The starting design is a nanobody modelled against a HigA-family addiction module antidote protein from Gammaproteobacteria.

Target sequence: MMIHEPLHPGVILKDVLIDGTGLSISEAADRLGITRTTLSRLLNQHAGISPEMALRLSRFLNTSIDMWINLQSQYDIWNVKQNATNINIIPLERNVV

Starting nanobody: QVQLQESGGGLVQAGGSLRLSCAKSGRTYNINIVGWFRQAPGKEREFVAAILWNSGHTNYADSVKGRFTILRDKGMNTAYLQMNSLEPEDTAVYYCAAARLLGGSTVEYQFWGQGTQVTVSS

In silico complex, binder last:
């Protein structure tokens, strides 16, 4: 069972980065080497976790890069499925050989 | 090692209420998410509710929104599921689950309780 469903990665990140540490957004952004605005957009769900951001978070929080990438990817997959009723693709017919 | 113990299940009439508890023990530090899942006979286990441990932010399956409330008490290391307006289709084994995000690449619930039976009669 996946933990991301249906929470946005920014909500989860805020919980571990801010609420779990007591850091302010400004302090966390400074420690991550980014602007407060950049971090705030991520925490307020206006941006996703990019690969560069995943690297910064992995180094700061002592996690793998993959954890953050997977968290974002699984949310994106869930989100696209909620809006995919008009996407009708016929599967490719497989060659026998 | 984290151990989860559910309690509070039982038999209740439709329209009634139950409150489930999930006590965490063992190495419980840095548990970031606690969730409730349920499995009816012959069906796959399904998500019910989750709570973020530090903030208290909650999320619910559409089928239980407005009827169920997930809560946590950080001091007691315990999560709760308040179930109101119960319907026969809520009959299932309810499982508590927890996840620790630090130290890996997994985004799955790693720790599971044994489950508690909830039966809603008409």
């Amino acid at each position: 069972m996946m933990i991301h469903e249906p929470l946005h990665p920014g909500v989860i990140l805020k919980d571990v980065l801010i609420d779990g540490t007591g850091l302010s957004i400004s302090e966390a952004a400074d420690r991550l080497g980014i602007t407060r605005t950049t971090l705030s957009r991520l925490l307020n769900q206006h941006a996703g976790i990019s690969p560069e951001m995943a690297l910064r978070l992995s180094r700061f929080l002592n996690t793998s890069i993959d954890m953050w990438i997977n968290l974002q990817s699984q949310y994106d997959i869930w989100n696209v499925k909620q809006n995919a009723t008009n996407i009708n693709i016929i599967p490719l017919e497989r060659n026998v050989v | 090692q984290v151990q989860l113990q559910e309690s509070g299940g039982g038999l209740v009439q439709a329209g009634g209420s139950l409150r489930l508890s999930c006590a965490k023990s063992g190495r419980t530090y840095n548990i970031n998410i606690v969730g409730w899942f349920r499995q009816a006979p012959g069906k796959e286990r399904e998500f019910v509710a989750a709570i973020l441990w530090n903030s208290g932010h909650t999320n619910y399956a559409d089928s239980v929104k407005g009827r169920f409330t997930i809560l946590r008490d950080k001091g007691m290391n315990t999560a709760y599921l308040q179930m109101n307006s119960l319907e026969p289709e809520d009959t299932a084994v309810y499982y508590c689950a927890a996840a620790r995000l630090l130290g890996g690449s997994t985004v799955e619930y790693q720790f599971w309780g044994q489950g508690t039976q909830v039966t809603v009669s008409s």

Residues are numbered sequentially along each chain, with no antibody scheme. The nanobody's CDR2 loop lies against the target helix carrying V11, I12 and D15. CDR3 reaches the target's S64 to L71 stretch and pairs backbone to backbone with its N-terminus, while framework residues F37, R45 and W112 surround target M1.

All structures and outcomes here are computed predictions, not measurements. Each design modifies the parent sequence, the best so far, and is compared with it.

## Design 1: G104Q+Y109W

Binder G104 hydrogen-bonds through its backbone to target S64, and binder Y109 lies along target M1, M2 and I3. What happens when both grow?

Result: The design ranks lower and is set aside. Q104 loses the hydrogen bond. W109 keeps the backbone pairing with target M1 but packs only against I3, so the added bulk may fit less closely.

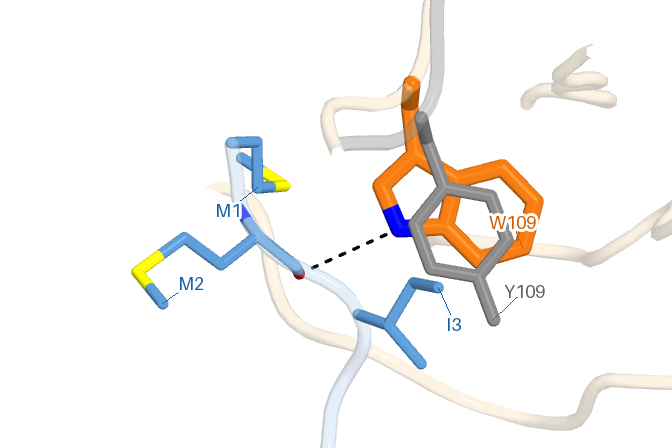
Y109W beside target M1, M2 and I3, with the old side chain gray, the new one orange and target residues blue. Each close-up shows one of several predicted models, with close polar atoms joined by dashes; the text counts only contacts that most of the models share.

## Design 2: G104S+S105D+V107P+Y109F

The backbones of binder G104 and S105 bond to target S64 and N70, respectively. V107 touches target I3, N70 and L71, and Y109 lines the target's N-terminus. How does this reworked CDR3 fare?

Result: It scores above the start and becomes the parent sequence. D105 adds hydrogen bonds to target S64 and the M67 backbone, despite nearby D66, and P107 reaches target Q74. These bonds and proline's rigidity may steady the loop, though no change is isolated.

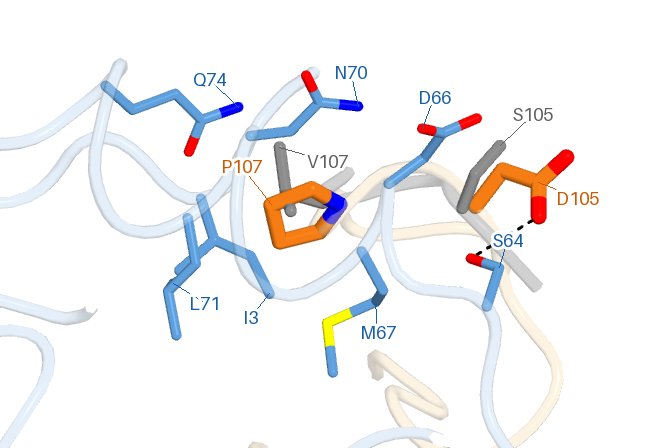
V107P and S105D with target I3, S64, D66, M67, N70, L71 and Q74.

## Design 3: N54F+D105G+P107S+F109Y

Binder N54 hydrogen-bonds to target D15, binder D105 and P107 hold the region around target N70, and F109 touches target I3. What follows from replacing them all?

Result: The variant ranks lower, and the parent sequence stays. The nanobody shifts, F54 retains only backbone hydrogen bonding to target D15, and the changed CDR3 residues largely disengage. A more flexible loop may contribute.

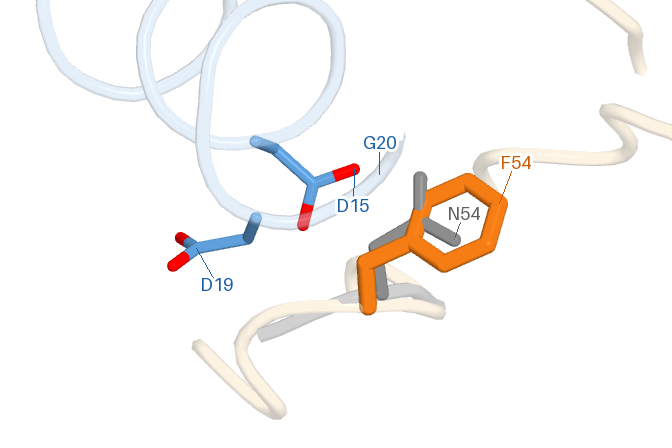
N54F with target D15, D19 and G20.

## Design 4: L52E+L101D+L102Y+E108Q

Binder L52 rests on target L7, V11 and D15. L101 meets target M67, L102 target V16 and T63, and E108 target M2. How does the interface respond when the leucines become more polar?

Result: This design scores far below the parent sequence and is dropped. It has no reliable placement on the target. Burying acids against nonpolar side chains, which cannot replace the water around a charge, is a plausible cause.

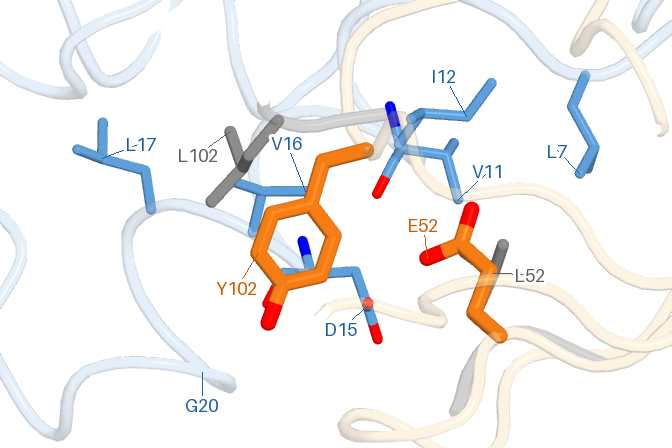
L102Y and L52E laid onto the parent's pose, near target L7, V11, I12, D15 and V16.

## Design 5: A99L

Binder A99, in CDR3, has no lasting contact with the target. Does a larger nonpolar side chain matter here?

Result: A99L ranks higher and is carried forward. L99 also lacks steady contact, so direct packing does not explain the gain. It may reshape the loop: binder L102 moves from target V16 to N62, and binder P107 picks up target M67.

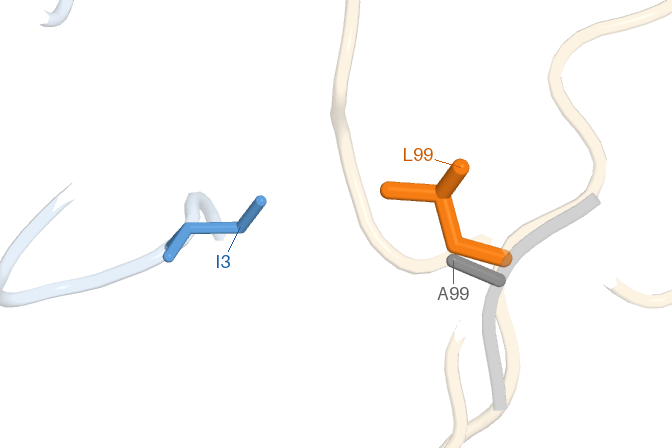
A99L with target I3.

## Design 6: T106S

In CDR3, T106 only grazes target M67 and N70. What does removing its methyl group do?

Result: The two rank about level, and the parent sequence keeps threonine. Serine brushes the same residues, suggesting that the methyl contributes little.

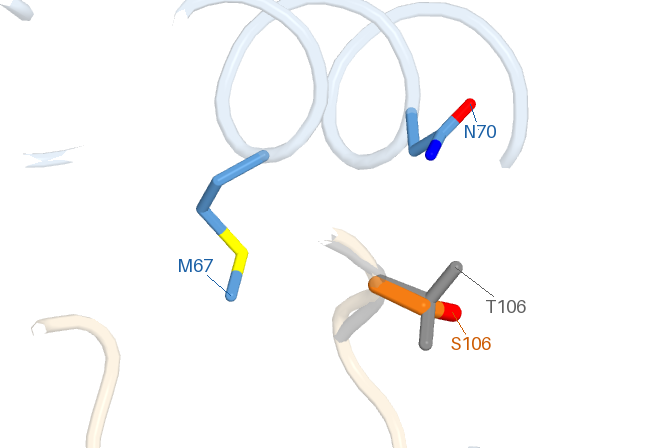
T106S with target M67 and N70.

## Design 7: L52I+N59E+D105Y+P107A

Binder L52 sits on target L7, V11, I12 and D15, and binder N59 bonds to the backbone of target E5. D105 and P107 engage target M67 and N70. What comes of altering both loops together?

Result: The design ranks far lower and is discarded, with no dependable pose to inspect. An acid near target E5 and the loss of binder D105's side-chain bond could both contribute.

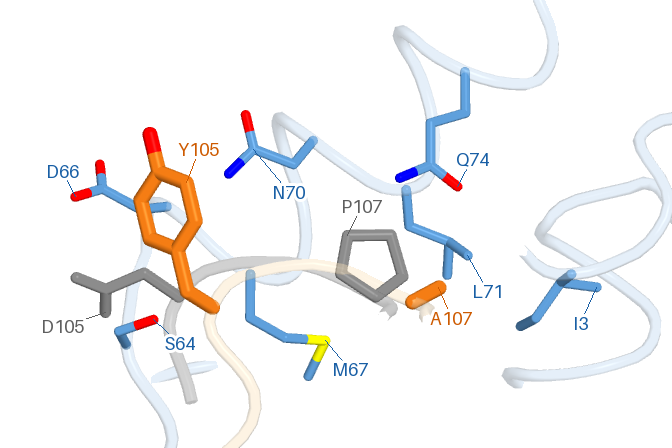
D105Y and P107A with target S64, D66, M67, N70, L71 and Q74.

## Design 8: N32E+L52Y

N32 in CDR1 skims target D15 and V16, while binder L52 covers target L7, V11, I12 and D15. How do an acid and an aromatic ring compare?

Result: The pair scores far below the parent sequence and is not kept. E32 stays peripheral, while Y52 retains target L7 and I12 but loses V11 and D15. The ring probably fits poorly, although added negative charge near target D15 may also count.

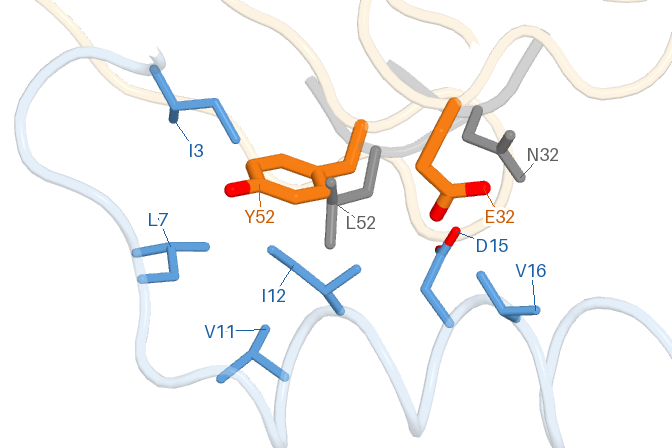
L52Y and N32E with target L7, V11, I12, D15 and V16.

## Design 9: L52S

Binder L52 spans that same patch, from target L7 to D15. What if it alone becomes a small, polar serine?

Result: L52S ranks far lower, so leucine stays. Serine touches only target D15, leaving L7, V11 and I12, and binder N54 loses its bond to the target D15 backbone. Leucine apparently both covers the hydrophobic patch and positions its neighbours.

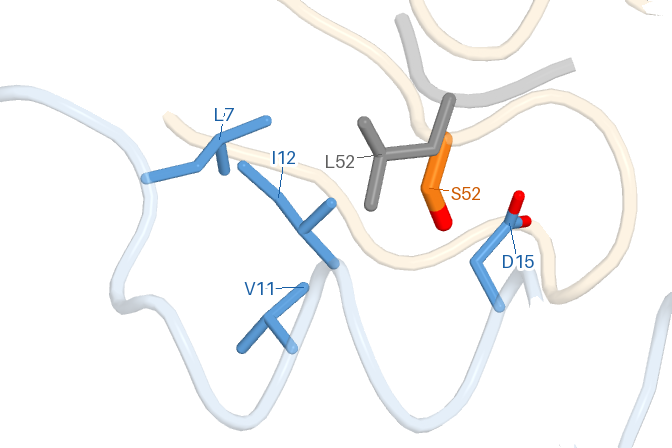
L52S with target L7, V11, I12 and D15.

## Design 10: N30D+L102I

N30 in CDR1 has no consistent target partner, and L102 in CDR3 leans on target N62. Do replacements of similar size make a difference?

Result: Together they score above the parent sequence and replace it. D30 still has no steady partner, and I102 only brushes target L61, N62 and T63. The contacts do not explain the gain, and neither change can take sole credit.

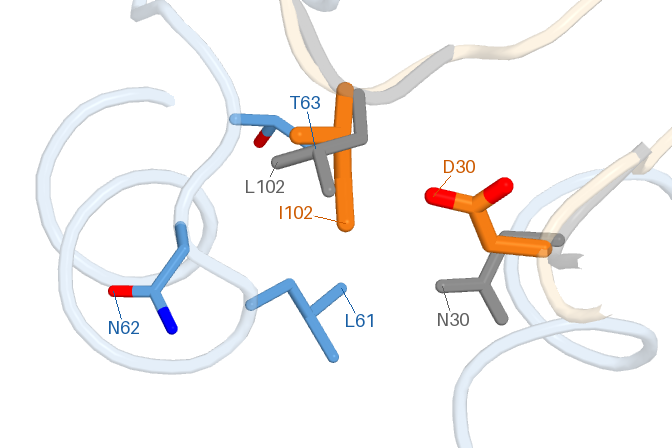
L102I and N30D with target L61, N62 and T63.

## Design 11: S55R+N59K+I102T+P107F

Binder S55 and N59 hydrogen-bond to target D15 and E5, respectively. I102 skims the loop around target N62, and P107 rests on target M67, N70, L71 and Q74. How does a set that brings positive charges toward those acids fare?

Result: It ranks far lower and is dropped, although R55 forms a salt bridge with target D19 and K59 with target E5. Serine's side-chain bond disappears, and F107 leaves target M67 and N70 while reaching I12. Those losses may outweigh the new charge pairs.

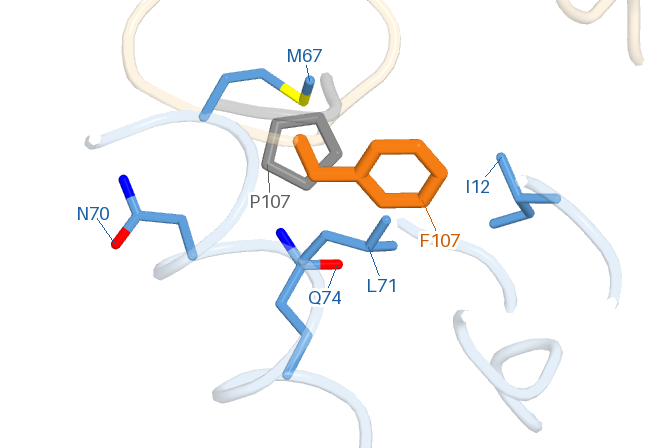
P107F with target I12, M67, N70, L71 and Q74.

## Design 12: L52M+L101E+I102L+S104A

Binder L52 covers the patch around target V11, L101 touches target M67, I102 lies near target N62, and S104's backbone bonds to target S64. What do three mild swaps and a new acid produce?

Result: The variant scores far below the parent sequence, which stands. No trustworthy pose emerges. Charge at binder position 101 is a suspect, as in design 4, but both designs also replace L52.

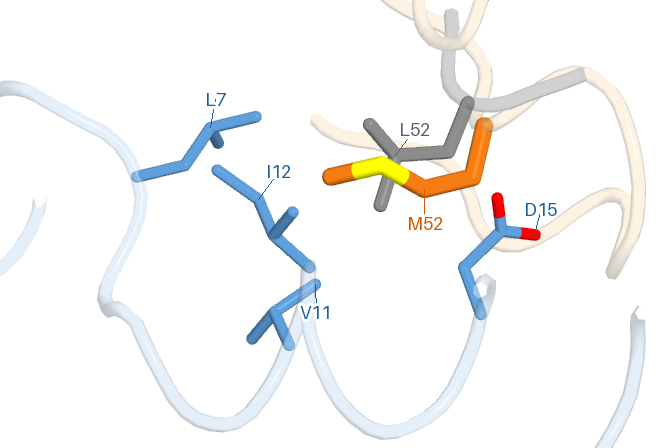
L52M with target L7, V11, I12 and D15.

## Design 13: L101W

Binder L101 contacts target M67, with other nonpolar residues nearby. How does the much larger tryptophan compare?

Result: It ranks lower and is not adopted. W101 reaches target I12, V16 and L71 as well as M67, so lost contact is not the explanation. Accommodating the ring may strain the loop.

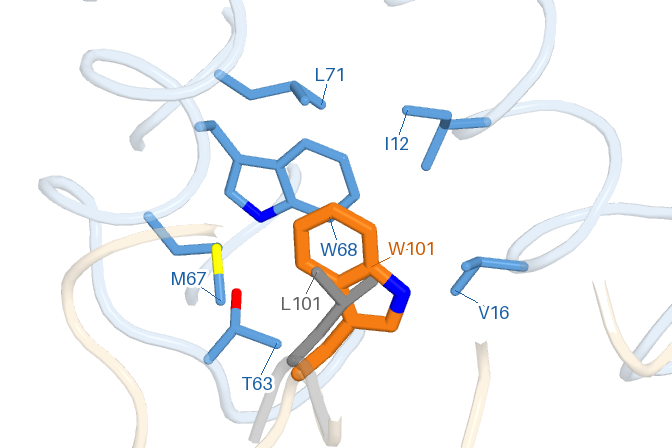
L101W with target I12, V16, T63, M67, W68 and L71.

## Design 14: S55E+G56S

In CDR2, S55 hydrogen-bonds to target D15 and touches D19, while G56 makes only glancing contact with target D15. What happens when both are replaced?

Result: The design scores far below the parent sequence and is set aside. E55 gains a salt bridge to target K14 but sits close to the acids D15 and D19, and binder N54 loses part of its hold. Repulsion is a likely cause, and losing glycine's flexibility may add to it.

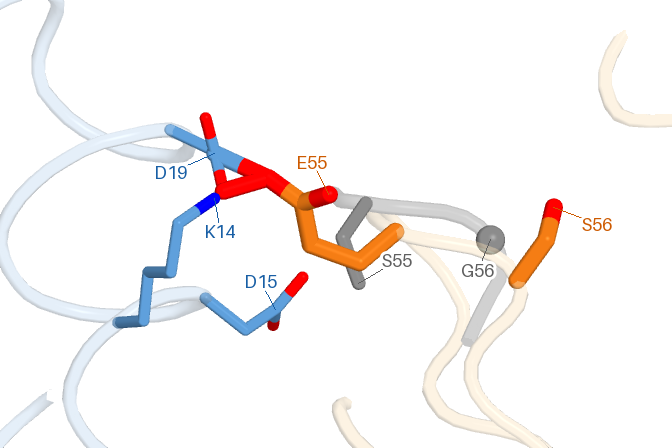
S55E and G56S with target K14, D15 and D19.

## Design 15: F109W

Binder F109 pairs its backbone with target M1 and lies against I3. Does ring size matter?

Result: Tryptophan ranks lower, so phenylalanine remains. The contacts are unchanged and offer no explanation, though the outcome agrees with design 1, which also carries W109.

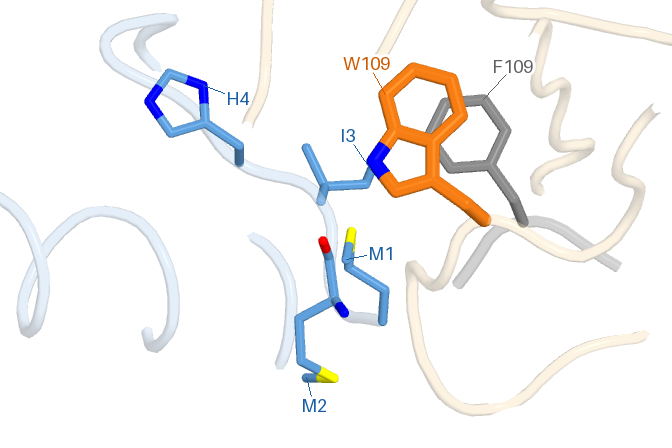
F109W with target M1, M2, I3 and H4.

## Design 16: L52F+S104A

Binder L52 meets target L7, V11, I12 and D15, and binder S104 bonds through its backbone to target S64. How do purely nonpolar replacements fare?

Result: They score far below the parent sequence and are dropped. A104 preserves the backbone bond, but F52 loses target V11, and binder N54 loses hydrogen bonds with target D15. This suggests that the ring displaces CDR2, though its effect is not isolated.

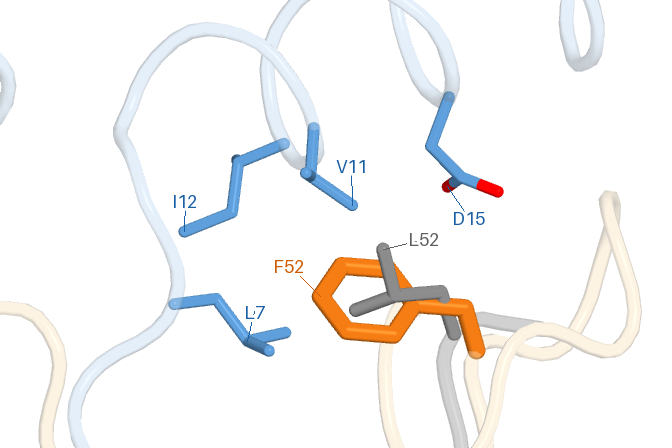
L52F with target L7, V11, I12 and D15.

## Design 17: L101I

Binder L101 rests against target M67. What does moving the side chain's branch closer to the backbone do?

Result: L101I ranks lower, and leucine is retained. I101 adds target V16 and W68, but binder D105 and P107 lose packing with target D66 and Q74, respectively. As with tryptophan, wider contact may come at the expense of loop shape.

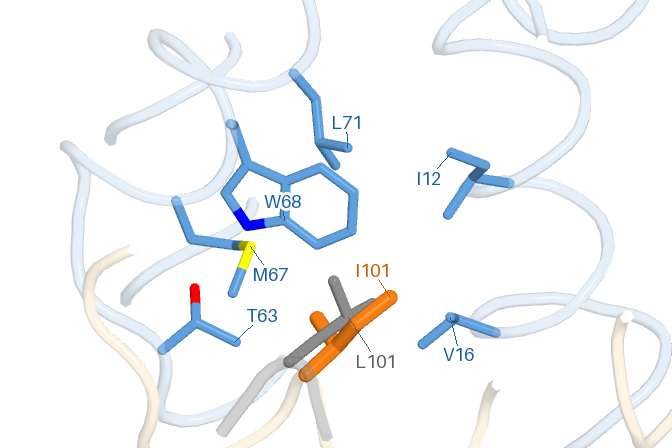
L101I with target I12, V16, T63, M67, W68 and L71.

## Design 18: E108G+F109Y

Binder E108 lies against target M2, and F109 engages target M1 and I3. What follows from removing one side chain and adding a hydroxyl to the next?

Result: The pair ranks far lower and is not kept. Y109 holds the same contacts, while G108 loses target M2 and merely grazes M1. Lost packing and a looser backbone are plausible causes, but the hydroxyl cannot be ruled out.

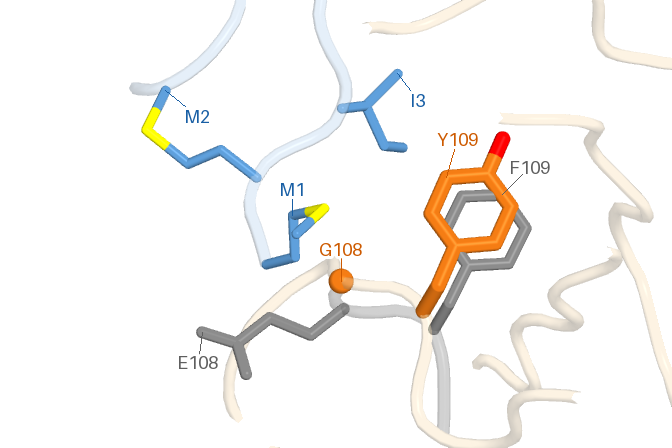
F109Y and E108G with target M1, M2 and I3.

## What the predictions favor

The best overall is design 10, which carries N30D+A99L+L102I+G104S+S105D+V107P+Y109F. It ranks far higher than the start, and its interface is predicted with confidence.

Final sequence: QVQLQESGGGLVQAGGSLRLSCAKSGRTYDINIVGWFRQAPGKEREFVAAILWNSGHTNYADSVKGRFTILRDKGMNTAYLQMNSLEPEDTAVYYCAALRLIGSDTPEFQFWGQGTQVTVSS

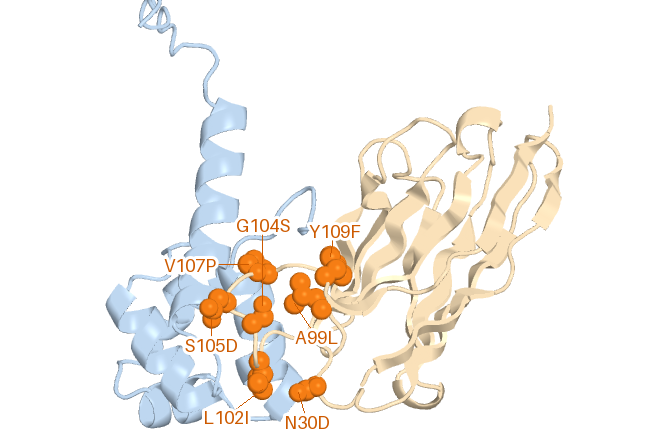
The whole final complex, with the target pale blue, the binder pale orange and side chains that differ from the start as orange spheres.

In CDR2, the predictions favor leucine at 52, covering target L7, V11 and I12. Every design replacing it ranks far lower, although only serine is tested alone. Beside it, the small polar N54 and S55 supply hydrogen bonds to target D15.

In CDR3, they favor leucine at 101 against target M67, ahead of isoleucine or tryptophan. A hydrogen-bonding aspartate at 105 and a rigid proline at 107, introduced together, engage the target from S64 to Q74. Leucine at 99 appears to help indirectly, while 106 accepts threonine or serine. The target's N-terminus is held by binder E108 and F109, with phenylalanine preferred over tryptophan, and by the untested framework residues F37, R45 and W112.

The predictions argue against small polar or aromatic residues at binder position 52 and, on evidence from combined changes, against acids at 52 or 101, charge at 55 and glycine at 108. Extra contacts and new salt bridges do not by themselves raise a design's rank. This target appears to favor side chains that fit its nonpolar patches while leaving the neighbouring hydrogen bonds in place.